The starting design is an antibody Fv directed at the archaeal large ribosomal subunit protein uL29.

Target sequence: MAILRNKEIRSMNKDQLITKMADLNRELIKYRSQIAMGTLPENPGRIKLIKKTIAKIKTSMNNQQEEVKKSNA

Starting design: VH: QVQLVESGGGVVQPGRSLRLSCAASGFTLSSYAMHWVRQAPGKGLEWVAIINRIGGPTYYADSVKGRFTISRDNSKNTLHLQMNSLRAEDTAIYYCARQEAYKIGGIYTVALDVWGQGTTVTVSS VL: QSVLTQPPSVSEAPRQRVTISCSGSSSDSGDWDINWYQQFPGKAPKLLIYYNDKRPSGVSDRFSGSKSGTSASLAISGLQSEDEAYYYCAALDIDEIRWVFGGGTKLTVL

Predicted starting complex, target first:
Amino acid sequence: MAILRNKEIRSMNKDQLITKMADLNRELIKYRSQIAMGTLPENPGRIKLIKKTIAKIKTSMNNQQEEVKKSNA
Amino acid sequence: QVQLVESGGGVVQPGRSLRLSCAASGFTLSSYAMHWVRQAPGKGLEWVAIINRIGGPTYYADSVKGRFTISRDNSKNTLHLQMNSLRAEDTAIYYCARQEAYKIGGIYTVALDVWGQGTTVTVSS
Amino acid sequence: QSVLTQPPSVSEAPRQRVTISCSGSSSDSGDWDINWYQQFPGKAPKLLIYYNDKRPSGVSDRFSGSKSGTSASLAISGLQSEDEAYYYCAALDIDEIRWVFGGGTKLTVL
Repeated sequence: MAILRNKEIRSMNKDQLITKMADLNRELIKYRSQIAMGTLPENPGRIKLIKKTIAKIKTSMNNQQEEVKKSNA
Repeated sequence: QVQLVESGGGVVQPGRSLRLSCAASGFTLSSYAMHWVRQAPGKGLEWVAIINRIGGPTYYADSVKGRFTISRDNSKNTLHLQMNSLRAEDTAIYYCARQEAYKIGGIYTVALDVWGQGTTVTVSS
Repeated sequence: QSVLTQPPSVSEAPRQRVTISCSGSSSDSGDWDINWYQQFPGKAPKLLIYYNDKRPSGVSDRFSGSKSGTSASLAISGLQSEDEAYYYCAALDIDEIRWVFGGGTKLTVL
């Protein structure tokens, strides 16, 4: 059911996370276009799942940035 | 001159059924997702149902799920709402509304840009 | 389920400016594109604002919208007696495929 598990996210470097987040955002844009044009999704739960996954990725990237800042101080 | 006209409202007893119709003119109904929105006397707007531009899928407010069915006949440019097992709390003016798409830069957004003038449903003993 | 909350009423003198607030109940509403609808008694609602601050053709620039986070506002400048109506904020929640309407605000021009 999850697009990415927490273990998978933790194993990805920043470039991989940025790429995945861009792909997920493109998918969201497609859903918004489809809904706007009057074509409703069969599985609206995926939109919520994409948004949750993006939030997890953002949190992971913030944690990685905080760890870099601490090691360079 | 884009227009939506609802009909089929009336006074019915609880537990009975009514079928509402919405006739579209001045535009092709099959290009749009369509909605029913209701307003109880002295109350605000409550969304009821949406239908895909070609007939399915459909989605409903929890308050009407399992009792109401939204449908469309695109060849006749009409939208319908079958209301079964009617309750006193279903008493309202029922509007049909058109969902229009807007492109703002690289994103799409929606609004209900055309509304009918409504048909009144009263459910009372 | 996320809701949009509006004050029940606002009032202001002619020619003045009034704002009507619309607050989302959860952080999910921060992603919502807010519409505003005007409704005169006995009439159908009319689209006034879409996408937080855009006016459809034929709507006076006296009406303006804004949004910050989960809070949105409708402002009406140069108030006229003809502006007395109910005003609803609304959005399509694409996660649940449902429209959410605020409870409505009655505007009285004193």

Binder residues carry the prefix H: (heavy chain) or L: (light chain) and are numbered sequentially along each chain; target residues have no prefix. The Fv sits over a target loop, G38 to E42, and its flanking helices. CDR-H2 covers the loop, CDR-H3 lies along the helix from R32 to M37, and CDR-L3 reaches from I35 across to K48 and K51.

All structures and outcomes here are computed predictions, and no binding has been measured. Each variant is compared with the baseline, the best design up to that point.

What happens when H:I50, which rests against L40, is exchanged for its isomer in H:I50L? The variant ranks worse and cannot be placed reliably on the target. Since leucine is just as hydrophobic, side-chain shape probably matters here.

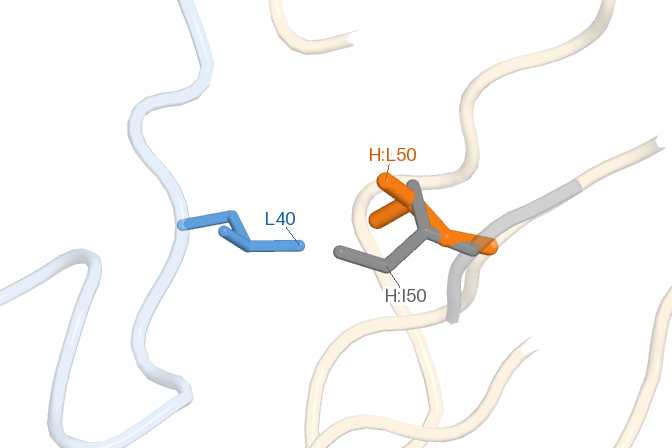
H:I50L beside L40, with the old side chain in gray, the new one in orange and the target in blue. Here and below, any dashes link polar atoms that lie close in one sampled model; the text counts only contacts that most of the models share.

H:R53 touches G38 and shares a backbone-to-backbone hydrogen bond with it, so how does H:R53Y fare? It ranks lower, with no dependable binding pose. Tyrosine could make the same backbone bond, so the contacts leave this unexplained.

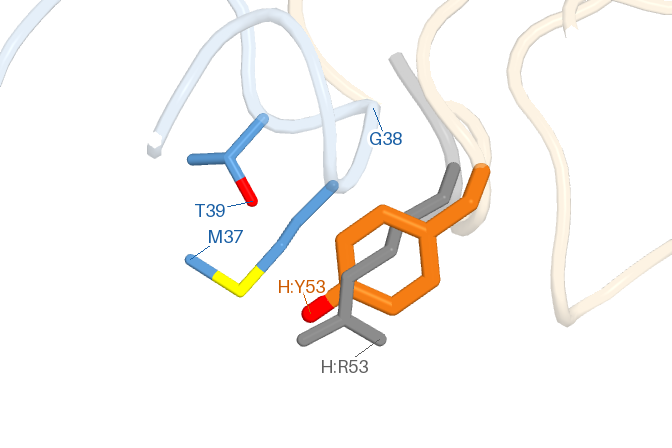
H:R53Y with target residues M37, G38 and T39.

H:P57 lies against L40, while L:D95 touches K48 and forms a salt bridge with K51. What do H:P57I and L:D95N do together? The ranking is about unchanged. H:I57 reaches E42 as well as L40, and H:N52 picks up T39, but neutral L:N95 keeps only K48. Extra packing may offset the lost charge pair.

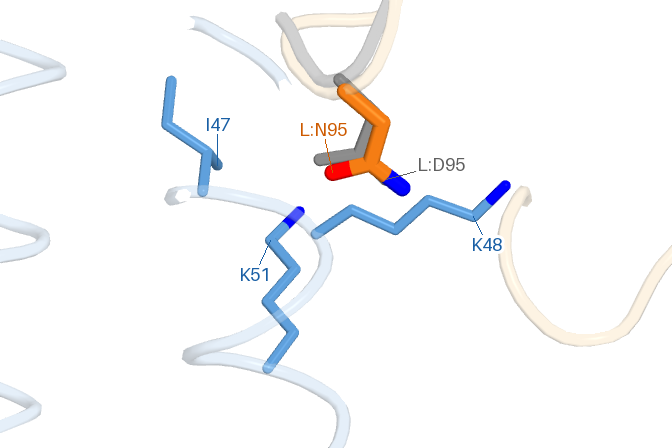
L:D95N with target residues I47, K48 and K51.

What follows from H:I50V with H:Y59T, given that both original residues touch L40 and the tyrosine also meets P44 and hydrogen-bonds to the P41 backbone? This pair ranks worse. H:V50 still reaches L40, but H:T59 has no lasting contact. Losing the tyrosine's reach is a plausible cause, though the valine may contribute.

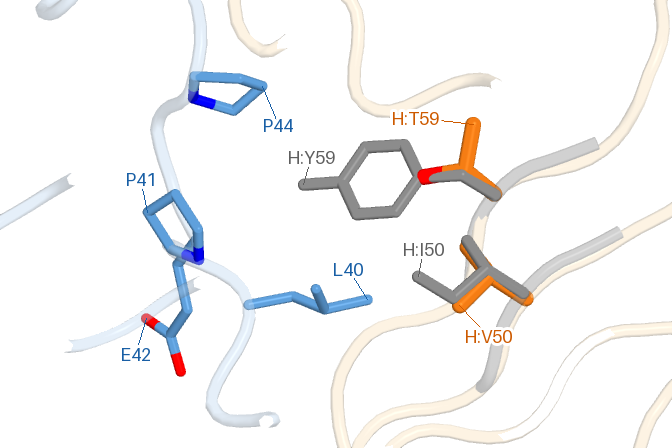
H:Y59T and H:I50V with target residues L40, P41, E42 and P44.

How does H:R53L compare, putting an aliphatic side chain on the residue that bonds to the G38 backbone? It ranks lower, and its placement is uncertain. This exposed-looking role may suit a long polar side chain, but that is only a guess.

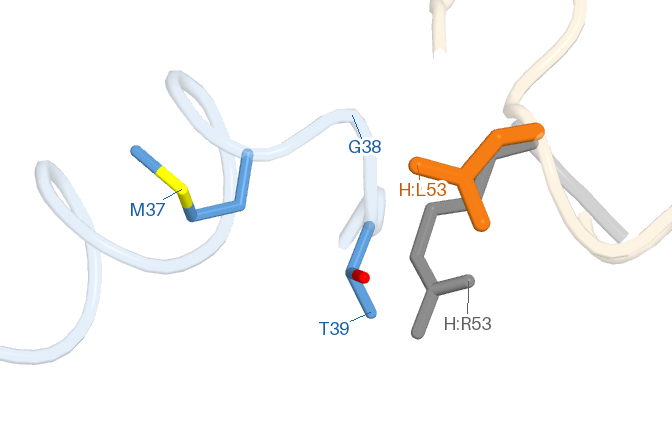
H:R53L with target residues M37, G38 and T39.

L:E96 only grazes K48, whereas L:I97 contacts I35, L40, P41 and P44. Where does L:E96D with L:I97Y land? It ranks level with the baseline. L:D96 has no persistent contact, and L:Y97 trades L40 for a hydrogen bond to the P41 backbone, while H:N52 gains one to the G38 backbone. The gains and losses seem to cancel.

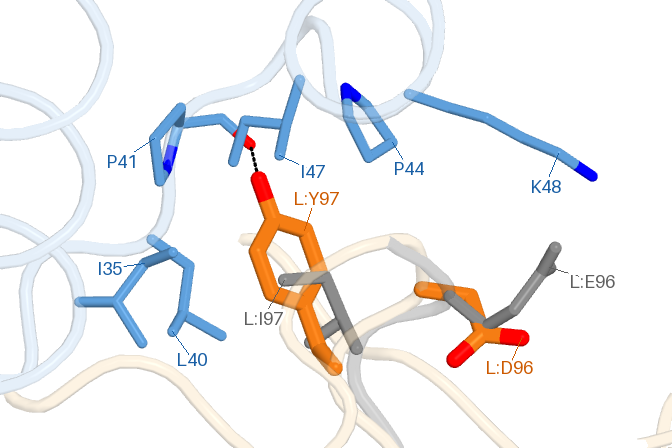
L:I97Y and L:E96D with target residues I35, L40, P41, P44, I47 and K48.

H:V110 sits against A36; what does the extra carbon of H:V110I do? The variant ranks better and becomes the baseline. H:I110 still meets A36, H:N52 gains a hydrogen bond to the L40 backbone, and H:Y108 loses its backbone bond to R32. The longer side chain probably fills the space beside the small alanine more fully.

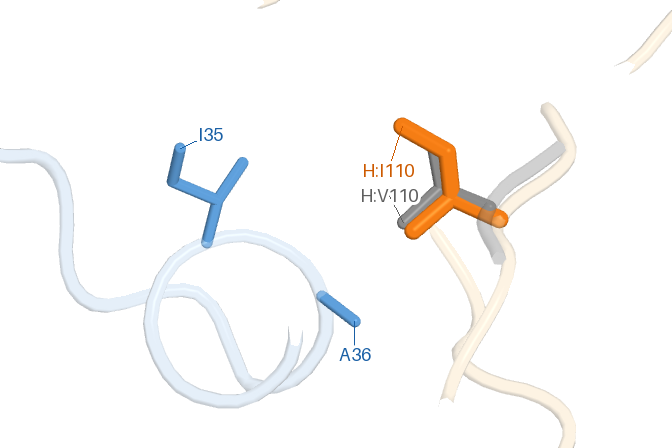
H:V110I with target residues I35 and A36.

H:N52 now touches L40 and bonds to its backbone, and L:L92 just brushes I35. What comes of H:N52G with L:L92F? The pair ranks higher, and both substitutions are carried forward. H:G52 makes only glancing contact with G38 and L40, while L:F92 settles against I35. Better cover of that hydrophobic residue could explain the gain, although neither change is tested alone.

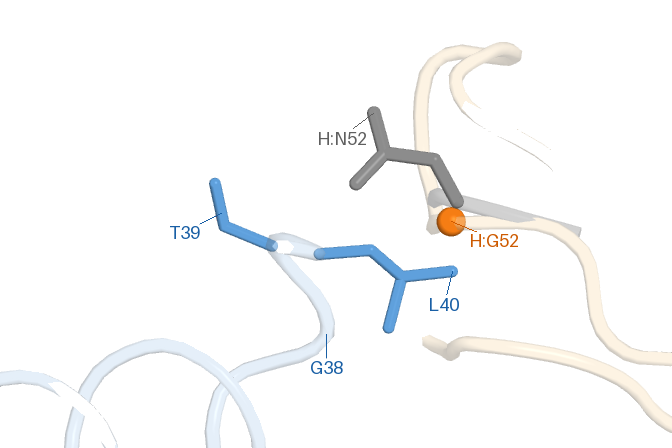
H:N52G with target residues G38, T39 and L40.

H:A33 faces G38, so what is the effect of H:A33Y? It ranks far worse, and no trustworthy pose emerges. Glycine lets the target backbone come very close, likely leaving too little room for a ring.

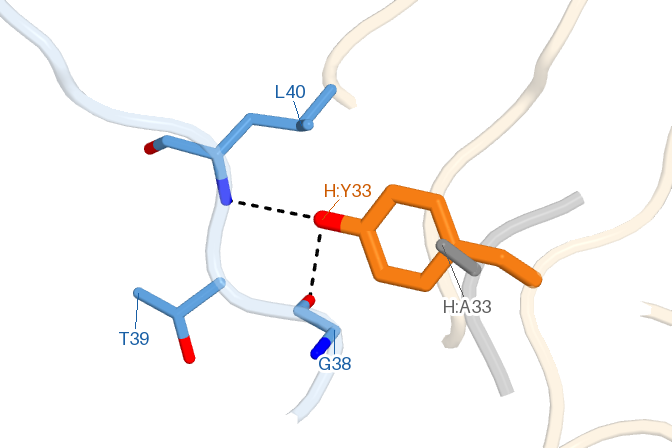
H:A33Y with target residues G38, T39 and L40.

What if H:R53Y, at the G38 contact, is combined with H:Y108F, which removes the hydroxyl from a ring lying over S33, A36 and M37? The combination ranks lower. H:Y53 keeps the G38 bond and adds M37, while H:F108 keeps its neighbors and regains the backbone bond to R32. These contacts do not account for the drop, though H:R53Y also ranked lower alone.

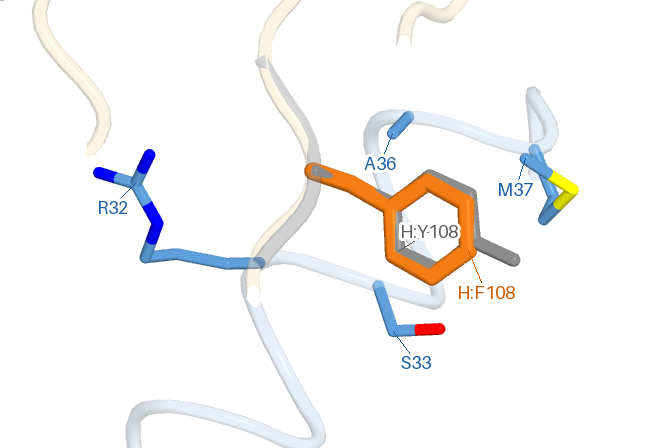
H:Y108F with target residues R32, S33, A36 and M37.

How does H:A33V, opposite G38, fare alongside L:F92L, which undoes the phenylalanine against I35? The result ranks worse. H:V33 still touches G38 and L:I94 gains K51, but L:L92 hardly reaches I35. Crowding at the loop, thinner cover of I35, or both may be responsible.

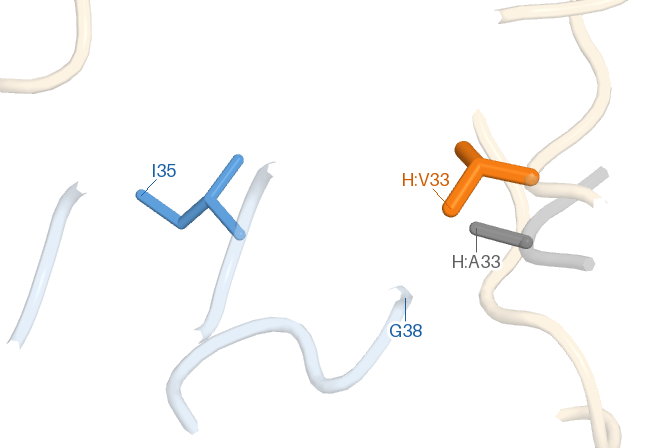
H:A33V with target residues I35 and G38.

H:G52 skims G38 and L40, and L:F92 leans on I35. What about H:G52R with L:F92Y? This variant ranks far lower and has no reliable placement. Arginine may be too bulky beside the loop, or the new hydroxyl may be poorly suited to a hydrophobic contact; the two cannot be separated.

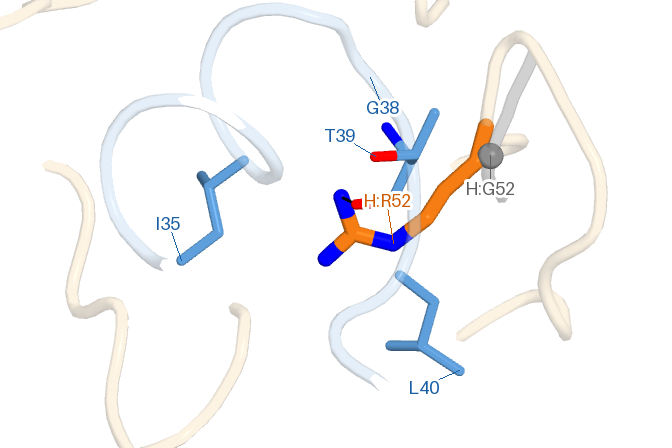
H:G52R with target residues I35, G38, T39 and L40.

H:A101 touches A36, and L:D95 meets K48 and pairs with K51. What do H:A101G and L:D95E bring? Together they rank better and form the new baseline. L:E95 keeps both lysine contacts and the salt bridge, while H:G101 nearly leaves A36. H:Y108 exchanges M37 for I29 and R32, and H:R53 adds T39. Glycine may let CDR-H3 resettle, or the longer acid may reach K51 more easily.

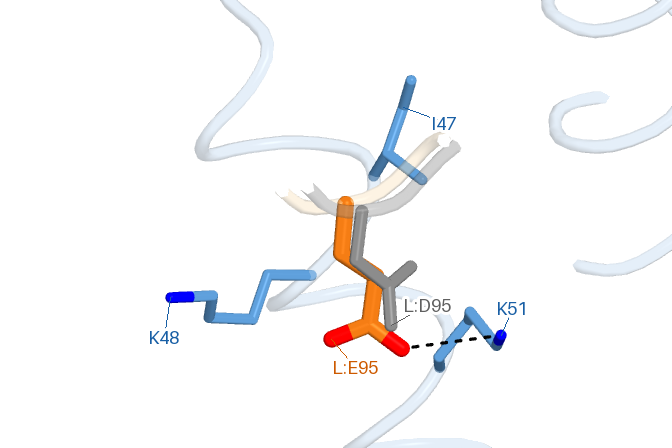
L:D95E with target residues I47, K48 and K51.

What is the result of H:I50M, at the L40 contact, with H:G101F, where glycine scarcely meets A36? It ranks lower. H:M50 keeps L40, H:F101 contacts A36 and M37, and H:Q99 gains a bond to the A36 backbone. H:Y108 swaps I29 for M37, however, H:A33 loses G38, and H:R53 loses T39. The ring may push the target loop away, though methionine could share the blame.

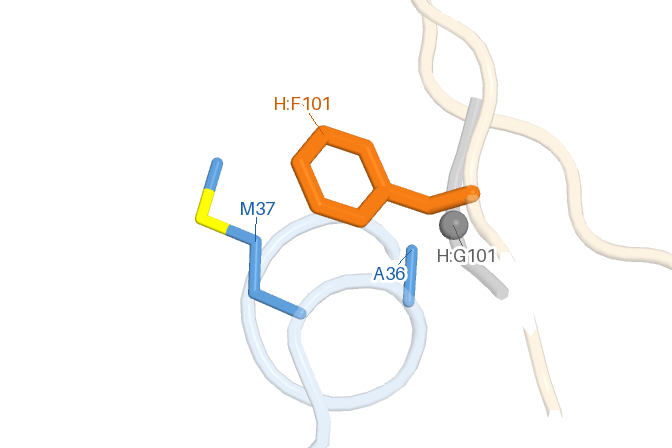
H:G101F with target residues A36 and M37.

L:I94 nestles among R32, I35 and I47; how does L:I94M compare? The ranking holds about steady. Methionine keeps all three and adds Y31, while a baseline salt bridge between L:D31 and K51 disappears. This patch seems to accept more than one aliphatic shape.

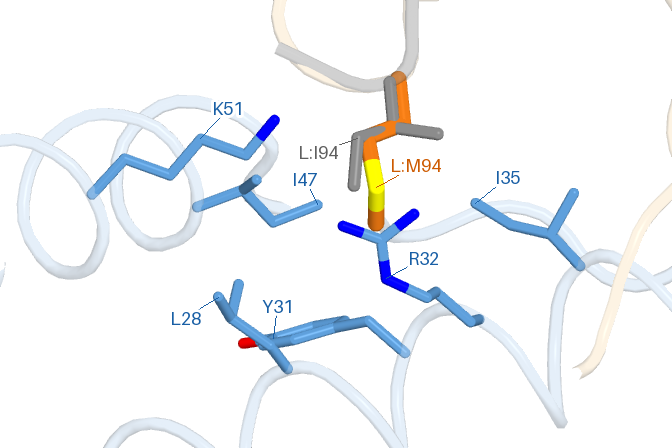
L:I94M with target residues L28, Y31, R32, I35, I47 and K51.

What about H:G52N, replacing the glycine that skirts G38 and L40, with L:I94L at the R32, I35 and I47 patch? The variant ranks about the same. H:N52 touches L40, L:L94 keeps the same partners, and the L:D31 salt bridge is again lost. This suggests that glycine is not essential at H:52.

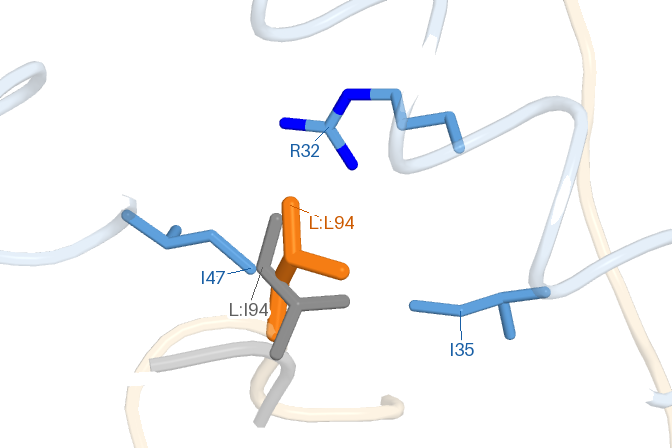
L:I94L with target residues R32, I35 and I47.

How does H:A33K do, placing a long, flexible, charged side chain where alanine meets G38? It ranks worse. The lysine hydrogen-bonds to the backbones of Q34, I35 and G38 and touches I35, T39 and L40, and H:Y108 regains M37. Yet H:R53 loses both its G38 bond and T39. The added bulk probably disturbs the close fit of the loop.

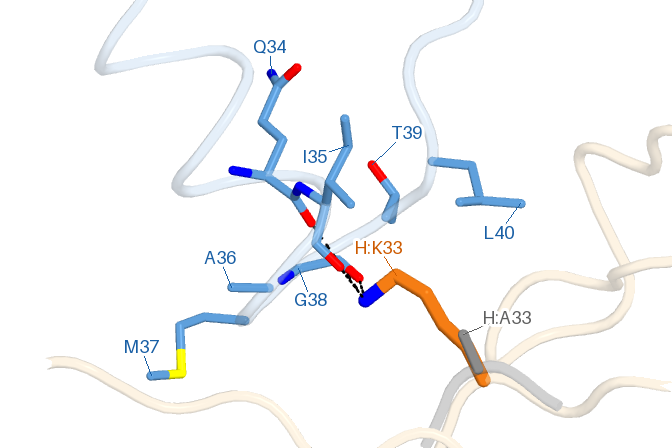
H:A33K with target residues Q34, I35, A36, M37, G38, T39 and L40.

The best design overall carries H:N52G, H:A101G, H:V110I, L:L92F and L:D95E. It ranks far better than the start, and its interface is predicted with moderate confidence.

Final design: VH: QVQLVESGGGVVQPGRSLRLSCAASGFTLSSYAMHWVRQAPGKGLEWVAIIGRIGGPTYYADSVKGRFTISRDNSKNTLHLQMNSLRAEDTAIYYCARQEGYKIGGIYTIALDVWGQGTTVTVSS VL: QSVLTQPPSVSEAPRQRVTISCSGSSSDSGDWDINWYQQFPGKAPKLLIYYNDKRPSGVSDRFSGSKSGTSASLAISGLQSEDEAYYYCAAFDIEEIRWVFGGGTKLTVL

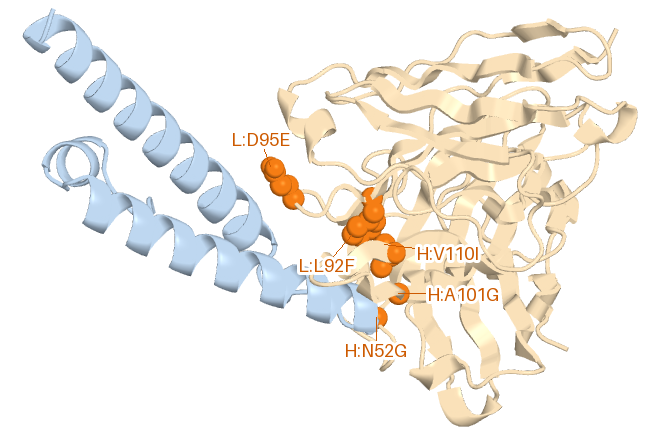
The whole final complex, with the target in pale blue, the binder in pale orange and side chains that differ from the start as orange spheres.

For this target, the predictions favor a close fit around the loop. That means alanine at H:33 opposite G38, arginine at H:53 with its backbone bonded to G38, isoleucine at H:50 against L40, and tyrosine at H:59 spanning L40 to P44. Glycine or asparagine serves at H:52.

On the helices, they favor hydrophobic cover of I35 and A36 by H:I110, L:F92 and an aliphatic residue at L:94, with H:Y108 lying along I29 to A36 and H:Q99 bonded to the I35 backbone. L:I97 covers P41 and P44. Acidic residues meet the lysines, L:E95 and L:D31 pairing with K51 and L:E96 with K48, although some variants lose a K51 bridge without ranking lower. Support for L:F92, L:E95 and H:G101 comes only from paired substitutions.

The predictions argue against enlarging H:33 or replacing H:I50 or H:R53 and, less directly, against shortening H:Y59 or adding bulk at H:52 or H:101. New contacts appear to be worth little when they loosen the hold on G38 and L40.